Changing a nanobody against a DUF2383 domain-containing protein

The target was a DUF2383 domain-containing protein from Telmatospirillum siberiense.

Target sequence: MARILAFETGAPTDDDAASLFELVTERFRNEAFSLLSECRAYLEEADLPRIGDATDDQLLASREAHRVAVRLKDLMTRTLSLHAWSCGKISTNEAFGQHQRLQFRDYCLESAEPSAPGLPERMLHLCEDSLALYERTCNLEDTLLDLHGLSKKDQTEAA

Starting nanobody, numbered sequentially along the chain: QVQLQESGGGLVQPGGSLRLSCAASGFTFSEARLRWYRQAPGEEREFVAFISESGTTINYADSVKGRFTISRDNGKNTLYLQMNSLKPEDTAVYFCVARRFRGPYSWGQGTQVTVSS

In silico complex, binder last:
Amino acid sequence: MARILAFETGAPTDDDAASLFELVTERFRNEAFSLLSECRAYLEEADLPRIGDATDDQLLASREAHRVAVRLKDLMTRTLSLHAWSCGKISTNEAFGQHQRLQFRDYCLESAEPSAPGLPERMLHLCEDSLALYERTCNLEDTLLDLHGLSKKDQTEAA
Amino acid sequence: QVQLQESGGGLVQPGGSLRLSCAASGFTFSEARLRWYRQAPGEEREFVAFISESGTTINYADSVKGRFTISRDNGKNTLYLQMNSLKPEDTAVYFCVARRFRGPYSWGQGTQVTVSS
Repeated sequence: MARILAFETGAPTDDDAASLFELVTERFRNEAFSLLSECRAYLEEADLPRIGDATDDQLLASREAHRVAVRLKDLMTRTLSLHAWSCGKISTNEAFGQHQRLQFRDYCLESAEPSAPGLPERMLHLCEDSLALYERTCNLEDTLLDLHGLSKKDQTEAA
Repeated sequence: QVQLQESGGGLVQPGGSLRLSCAASGFTFSEARLRWYRQAPGEEREFVAFISESGTTINYADSVKGRFTISRDNGKNTLYLQMNSLKPEDTAVYFCVARRFRGPYSWGQGTQVTVSS
């Protein structure tokens, strides 16, 4: 199980390794798209009021929906660059440059659990599934960085 | 058939310690995200602690931070909660909760923890 995600080499260079990598990244992208669609549907059905009229619980749900969207967009963008890398369209240096990495780890890795009492069940599911998928993408990126001996910089780029 | 069985509850004095266990079966344990919740009489269920599939992400409710430690052993299909410096406010039924990606929440039966002089 863990060996499928560990990718012992750089960009896949044989048919079996390349096919498995493409399946993993395509699955992440498809799951993220599905979750984004569900998040949009939730927001449309909830018909949340303007910020000035919103209750504390509605403001909380809006904040968590934004985090869900940021998680899914960030990871989808990352899976696209990793796919381009696996196809040889961009170099390893390009694929793992700071601007191509996951951009919002600190924000995106925050859990909704402290806020759970104020969130509807559908929003809790979206928060949990988007977080799980984002964490899997972080782990994939970190594994690839390790395999290539590349630096794991802090998301804030502290001095 | 997802099954979650909590154990290790009981009566303990303030300042004491307990270790709760949750034995899991009927699903791939290593794929599940795991939680402890608790419910005091007449109150809503309250989040206590969270641990991710790999154990690399852990979160606690503010009320238990620094006193409780969540852990998992994927080789034994078991979730743990080490509870130290127990207070009367910790008195509750403690529930093991599991969820796999896109799956439903599965809850155990609960185990009673009573902190009393």

All structures and binding effects described here were predicted by computer, and none was measured.

The first round changed the nanobody with S54R, N59K and R102L. Ser54 and Asn59, in CDR2, only grazed the target's Asn139 and Ser111. Arg102, in CDR3, lay against the target's Leu35, formed a salt bridge with Glu38 and made a backbone hydrogen bond to Asp129. For predicted binding, the combination was strongly detrimental, and the variant could not be placed reliably on the target. Leucine cannot form a salt bridge, a plausible cost, though the other changes may have contributed.

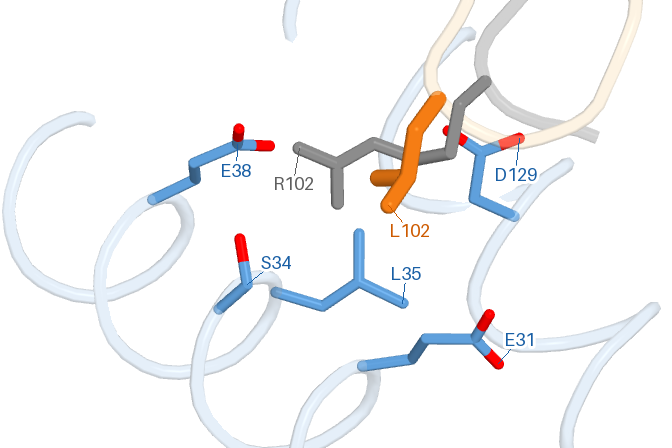
R102L, with the old side chain in gray, the new one in orange and target residues, including Leu35, Glu38 and Asp129, in blue. Each close-up shows one of several predicted models, with close polar atoms joined by dashes; the text goes by what most predictions agree on, which may be fewer bonds.

Round two combined R99K, F101Q and Y105W in CDR3. Arg99 paired with the target's Asp129 and, like Tyr105, rested against its His125, while Phe101 contacted its Glu31 and Asp129. Against the baseline, still the starting design, predicted binding was judged far worse. No dependable complex emerged. Lysine keeps the charge but lacks arginine's flat guanidinium group, and both aromatic contacts were altered too, so the cause could not be isolated.

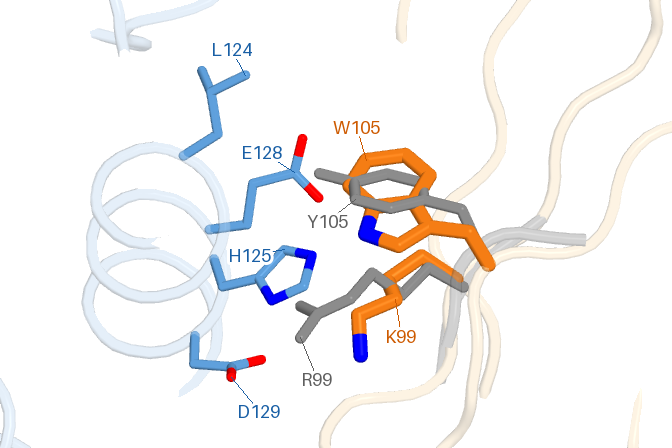
Y105W and R99K laid onto the baseline pose, near the target's His125, Glu128 and Asp129.

Round three tried Y105L alone, replacing the ring that lay against the target's His125. This nanobody was expected to bind much less tightly than the baseline. Leu105 made no lasting contact, and the gains elsewhere, binder Phe50 against target Glu113 and binder Arg99 bridging to target Glu128, did not compensate. The shorter, branched side chain probably could not reach the histidine as tyrosine had.

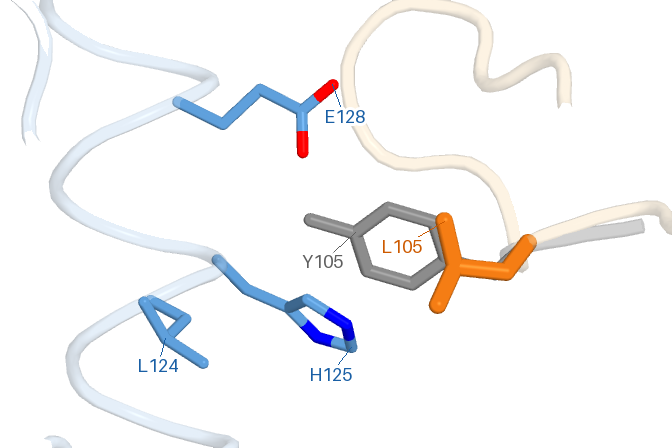
Y105L beside the target's Leu124, His125 and Glu128.

Round four brought R33K, S52M and F101Y. Arg33, in CDR1, contacted the target's Ala132 and formed a salt bridge with Glu135, which the binder's Ser52 only brushed. Phe101 sat against the target's Glu31 and Asp129. The set was highly detrimental to modelled binding and left the placement uncertain. The longer methionine or the added hydroxyl may have been hard to accommodate, but no contacts were available to show it.

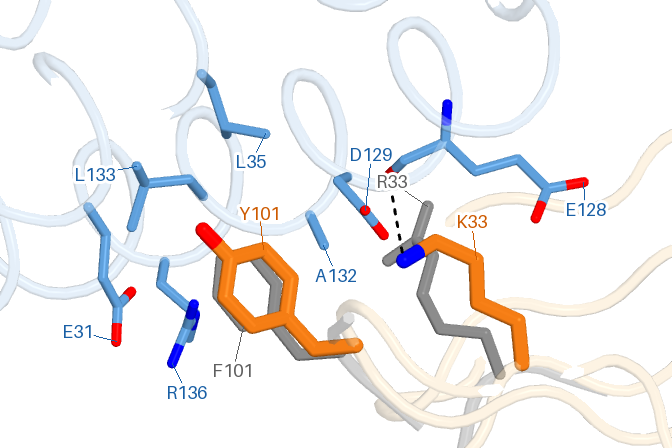
F101Y and R33K among target residues including Glu31, Asp129 and Ala132.

Round five returned to Tyr105 and its contact with the target's His125, using Y105I. Compared with the baseline, computed binding was far worse, and the binder had no well-defined position. Together with the leucine result, this suggested that hydrophobicity alone could not replace tyrosine's shape and reach.

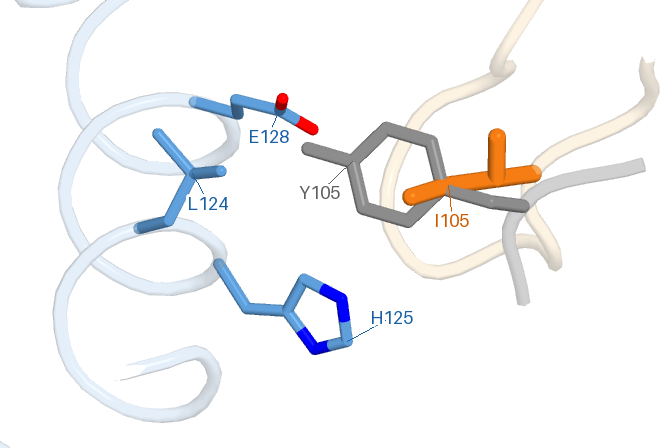
Y105I near the target's Leu124, His125 and Glu128.

Round six made R35Y in CDR1, where Arg35 lay against the target's Glu113 and formed salt bridges with it and Glu128. Following this change, the nanobody was predicted to bind far less tightly, with no trustworthy docking. A neutral ring cannot balance neighboring carboxylates, so the positive charge was probably central to holding this acidic patch.

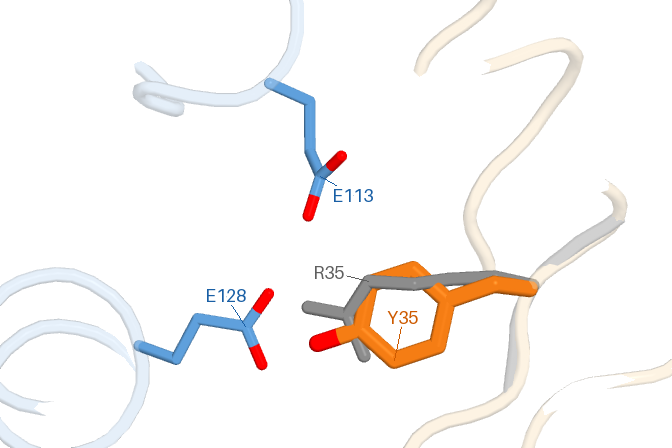
R35Y laid onto the baseline pose, with the target's Glu113 and Glu128.

Round seven combined R99Q, R102K and Y105T. The two arginines paired with the target's Asp129 and Glu38, respectively, and Tyr105 leaned on its His125. As far as predicted binding went, these changes were severely detrimental. The model settled on no clear arrangement. Losing a charge, shortening a basic side chain and removing a ring could each have weakened CDR3's hold.

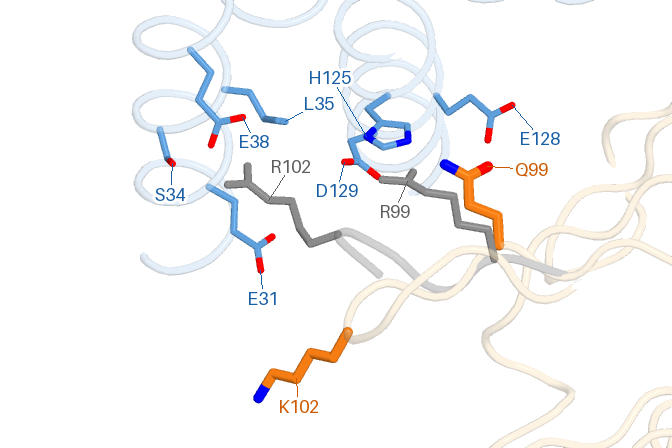
R102K and R99Q laid onto the baseline pose, near the target's Glu38, His125 and Asp129.

Round eight introduced R35H, S52V and F101W. Arg35 bridged the target's Glu113 and Glu128, Ser52 skimmed its Glu135, and Phe101 met its Glu31 and Asp129. The variant's modelled binding was judged much worse than the baseline's, and its orientation was unresolved. Histidine is short and mostly uncharged at neutral pH, which fitted the earlier inference about position 35, although valine and tryptophan were not tested separately.

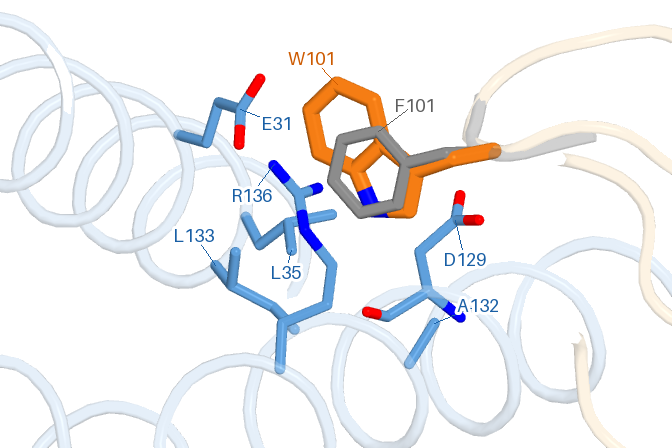
F101W laid onto the baseline pose, near the target's Glu31, Leu35 and Asp129.

Round nine made R35L, S54Y and R102S. Arg35 paired with the target's Glu113 and Glu128, and Arg102 with its Glu38, while Ser54 lay at the edge of its Asn139. The resulting nanobody was expected to bind far more weakly, and no credible complex was found. Removing both arginines from an acidic surface was the likeliest explanation, though the tyrosine may also have mattered.

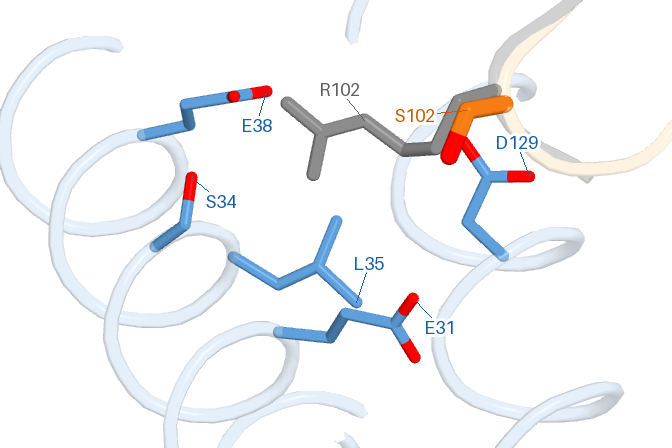
R102S laid onto the baseline pose, near the target's Leu35, Glu38 and Asp129.

Round ten tried R33F, R102P and Y105F. Arg33 engaged the target's Ala132 and Glu135, Arg102 its Leu35, Glu38 and Asp129, and Tyr105 its His125. For computed binding, the trio was strongly detrimental, leaving no reliable placement. Proline removes both the charge and the backbone NH and constrains the loop, making it a reasonable suspect. The effects of the phenylalanines remained unknown.

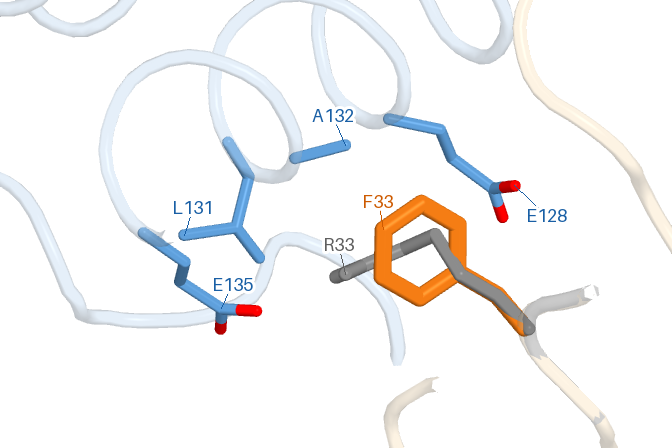
R33F laid onto the baseline pose, near the target's Ala132 and Glu135.

Round eleven combined R33A, L34M and E53L. Arg33 contacted the target's Ala132 and paired with Glu135, Leu34 had no persistent contact, and Glu53, in CDR2, held its negative charge close to that same Glu135. Predicted binding was judged better, and the variant became the baseline, with all three changes carried forward.

Neither Ala33 nor Met34 engaged the target consistently, but Leu53 settled against its Ala132, Glu135 and Arg136 and made a backbone hydrogen bond to Glu135. The binder's Ser54 gained backbone and side-chain hydrogen bonds to Glu135, while Thr57 lost its own, and Phe50 reached the target's Leu131. Relieving the repulsion and covering this helix with a nonpolar side chain probably helped, though no change was isolated. Arg33's salt bridge was evidently dispensable in this setting.

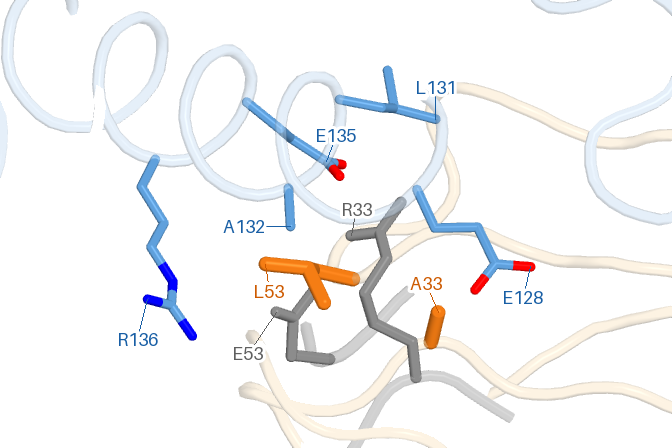
E53L and R33A near the target's Ala132, Glu135 and Arg136.

Round twelve made L53F, replacing the leucine that covered the target's Ala132, Glu135 and Arg136. This nanobody was predicted to bind less tightly than the baseline. Phe53 kept Glu135 and Arg136 but lost Ala132, and the backbone hydrogen bonds from binder positions 53 and 54 to Glu135 disappeared. Smaller rearrangements, including Thr57 bonding to Glu135 again, did not make up for this. The bulkier ring may have shifted the loop's backbone away from the glutamate.

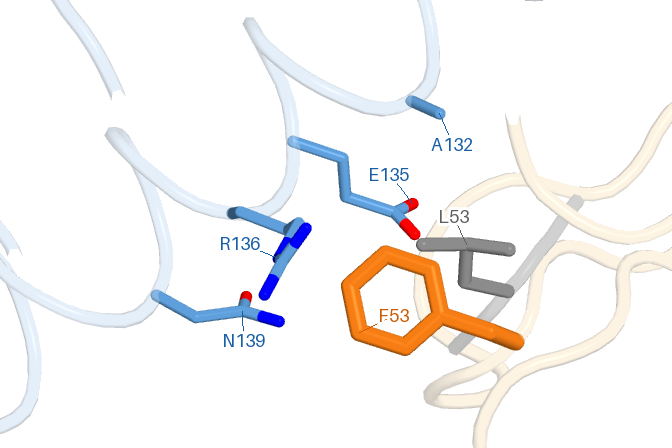
L53F against the target's Ala132, Glu135 and Arg136.

Round thirteen combined T57W, N59T and F101W. In the baseline, Thr57 hydrogen-bonded to the backbone of the target's Leu109 and contacted Ser111 and Leu131. Asn59 touched the target's Pro114, and Phe101 its Glu31, Leu35 and Asp129. The changes were heavily detrimental to predicted binding, and the complex was poorly defined. Either tryptophan might have crowded the interface, and position 57 lost its hydroxyl, but the blame could not be assigned.

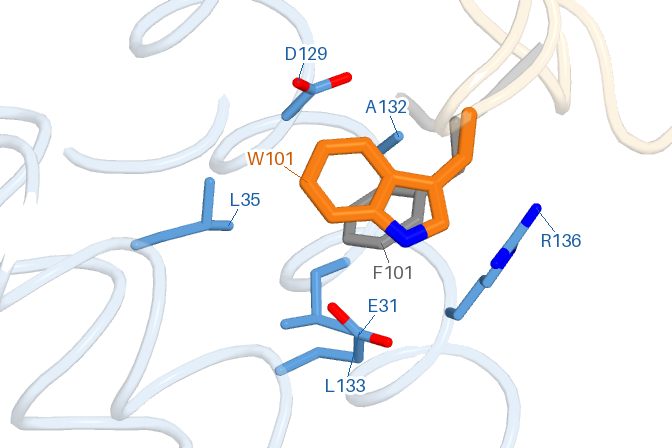
F101W laid onto the baseline pose, among the target's Glu31, Leu35 and Asp129.

Round fourteen tried T56V in CDR2, where Thr56 hydrogen-bonded to the target's Glu135. Set against the baseline, modelled binding was judged better, and the change was kept in a new baseline. Val56 nestled against the target's Leu109 and Glu135. The binder's Phe50 also gained the target's Ser111, while Thr57 lost Leu131. Valine has nearly threonine's shape, with a methyl in place of the hydroxyl. With the binder's serines available to bond to Glu135, a nonpolar contact with Leu109 was probably worth more than another hydrogen bond.

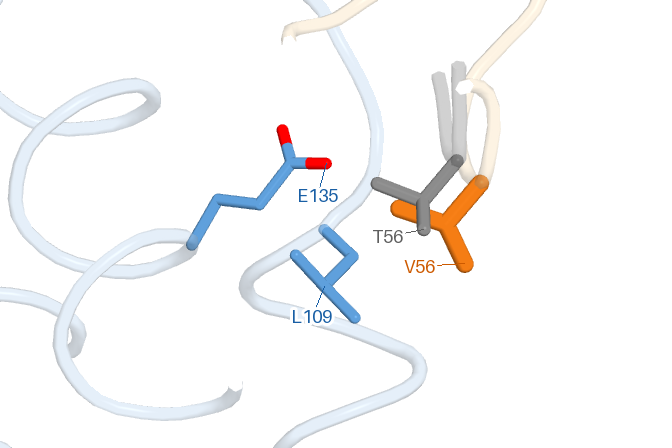
T56V beside the target's Leu109 and Glu135.

Round fifteen made L53P, where leucine contacted the target's Ala132, Glu135 and Arg136 and its backbone bonded to Glu135. Following this change, the nanobody was expected to bind much less tightly. Pro53 only grazed Glu135. The binder's Ser54 lost its backbone bond to that residue, and Val56 and Thr57 both let go of the target's Leu109, although Thr57 picked up a bond to Glu135. Proline has no backbone NH to donate, and its rigidity probably distorted the rest of CDR2.

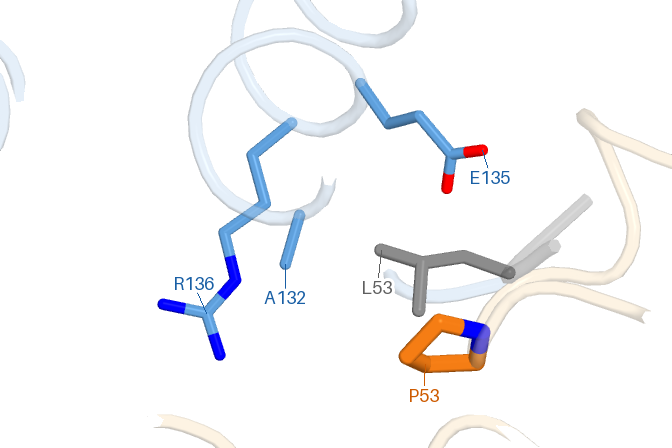
L53P near the target's Ala132, Glu135 and Arg136.

Round sixteen brought S52A, L53F and F101L. Ser52 now hydrogen-bonded to the target's Glu135, Leu53 covered the helix around it, and Phe101 lay against the target's Glu31, Leu35 and Asp129. For predicted binding, the combination was very detrimental, and no convincing complex formed. L53F alone had cost less in the previous baseline, suggesting that losing the serine hydroxyl, the ring at 101 or both added to the damage.

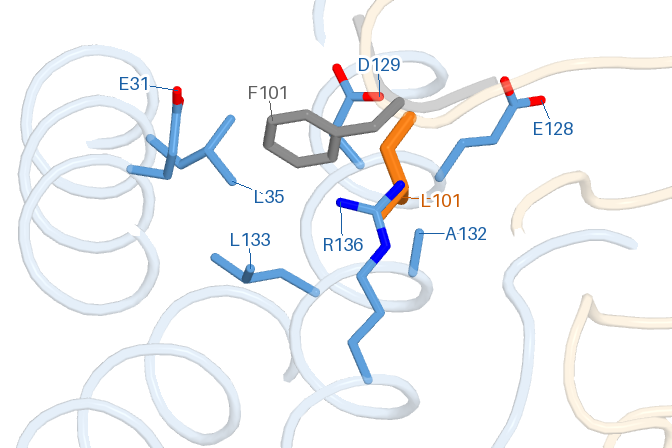
F101L laid onto the baseline pose, near the target's Glu31, Leu35 and Asp129.

Round seventeen combined A33N, L53F and V56I. Ala33 had no regular partner, Leu53 contacted the target's Ala132, Glu135 and Arg136, and Val56 its Leu109 and Glu135. Computed binding was judged about equivalent, and the baseline was retained. Asn33 touched and hydrogen-bonded to the target's Glu128, while Ile56 kept only Leu109. Phe53 preserved all of leucine's side-chain contacts this time, but the backbone bonds from binder positions 53 and 54 to Glu135 were again lost. Asn33's bond and small gains elsewhere may have offset the losses.

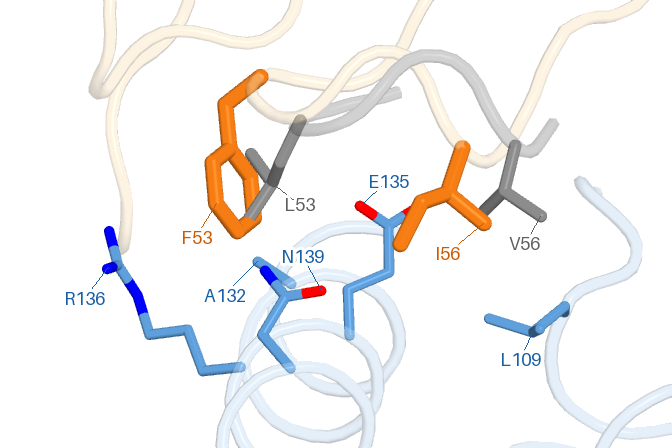
L53F and V56I near the target's Leu109, Ala132, Glu135 and Arg136.

Round eighteen tried S54D, where Ser54 bonded to the target's Glu135 through both backbone and hydroxyl. This nanobody was predicted to bind far less tightly than the baseline. Asp54 lost those bonds and put a negative charge beside the glutamate. The binder's Val56 also lost Glu135 and Phe50 lost Ser111, although Phe101 gained the target's Leu133. Replacing a hydrogen-bond donor with a repelling carboxylate probably unsettled the loop.

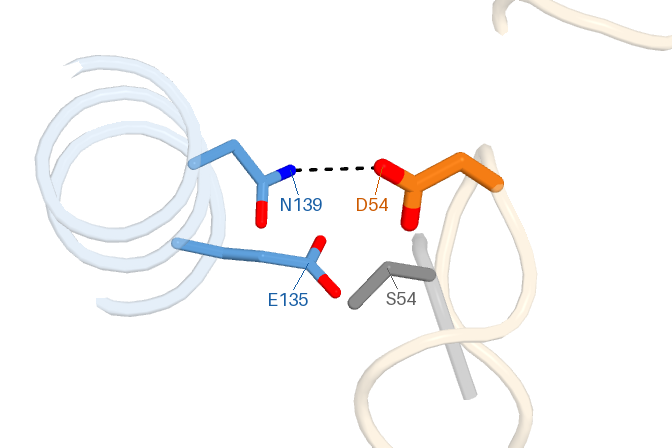
S54D near the target's Glu135 and Asn139.

The best design overall came from round fourteen and carried R33A, L34M, E53L and T56V. Its interface was modelled with confidence, and its predicted binding was far better than that of the start.

Final sequence: QVQLQESGGGLVQPGGSLRLSCAASGFTFSEAAMRWYRQAPGEEREFVAFISLSGVTINYADSVKGRFTISRDNGKNTLYLQMNSLKPEDTAVYFCVARRFRGPYSWGQGTQVTVSS

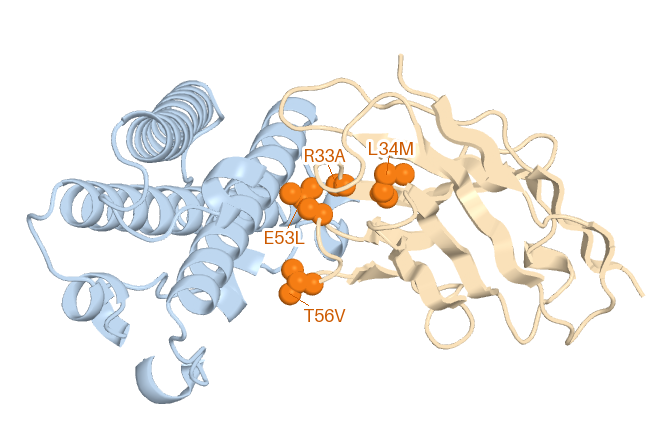
The whole final complex, with the target in pale blue, the binder in pale orange and the side chains that differ from the start as orange spheres.

The predictions favored a binder that met this acidic, largely helical surface with well-placed arginines: Arg35 for the target's Glu113 and Glu128, Arg99 for Glu128 and Asp129, and Arg102 for Glu31 and Glu38. They also favored keeping Tyr105, which ended up bonded to the target's Glu128, and Phe101 against its Glu31, Leu35 and Asp129. The evidence was clearest for positions 35 and 105, since 99, 101 and 102 were only changed alongside others. The binder's Phe47 and Phe50 added aromatic cover over the target's Glu113.

Around the target's Glu135, the predictions favored neutral donors, namely the hydroxyls of Ser52 and Ser54 and the backbone at 53 and 54. These were flanked by moderate nonpolar side chains, Leu53 over the target's Ala132 and Arg136 and Val56 against its Leu109, with Thr57 bonding to that leucine's backbone. Position 33 needed no direct contact. What the predictions disfavored was an acidic residue beside Glu135, proline at 53, an uncharged replacement at 35 and an aliphatic one at 105, while phenylalanine at 53 offered no advantage over leucine.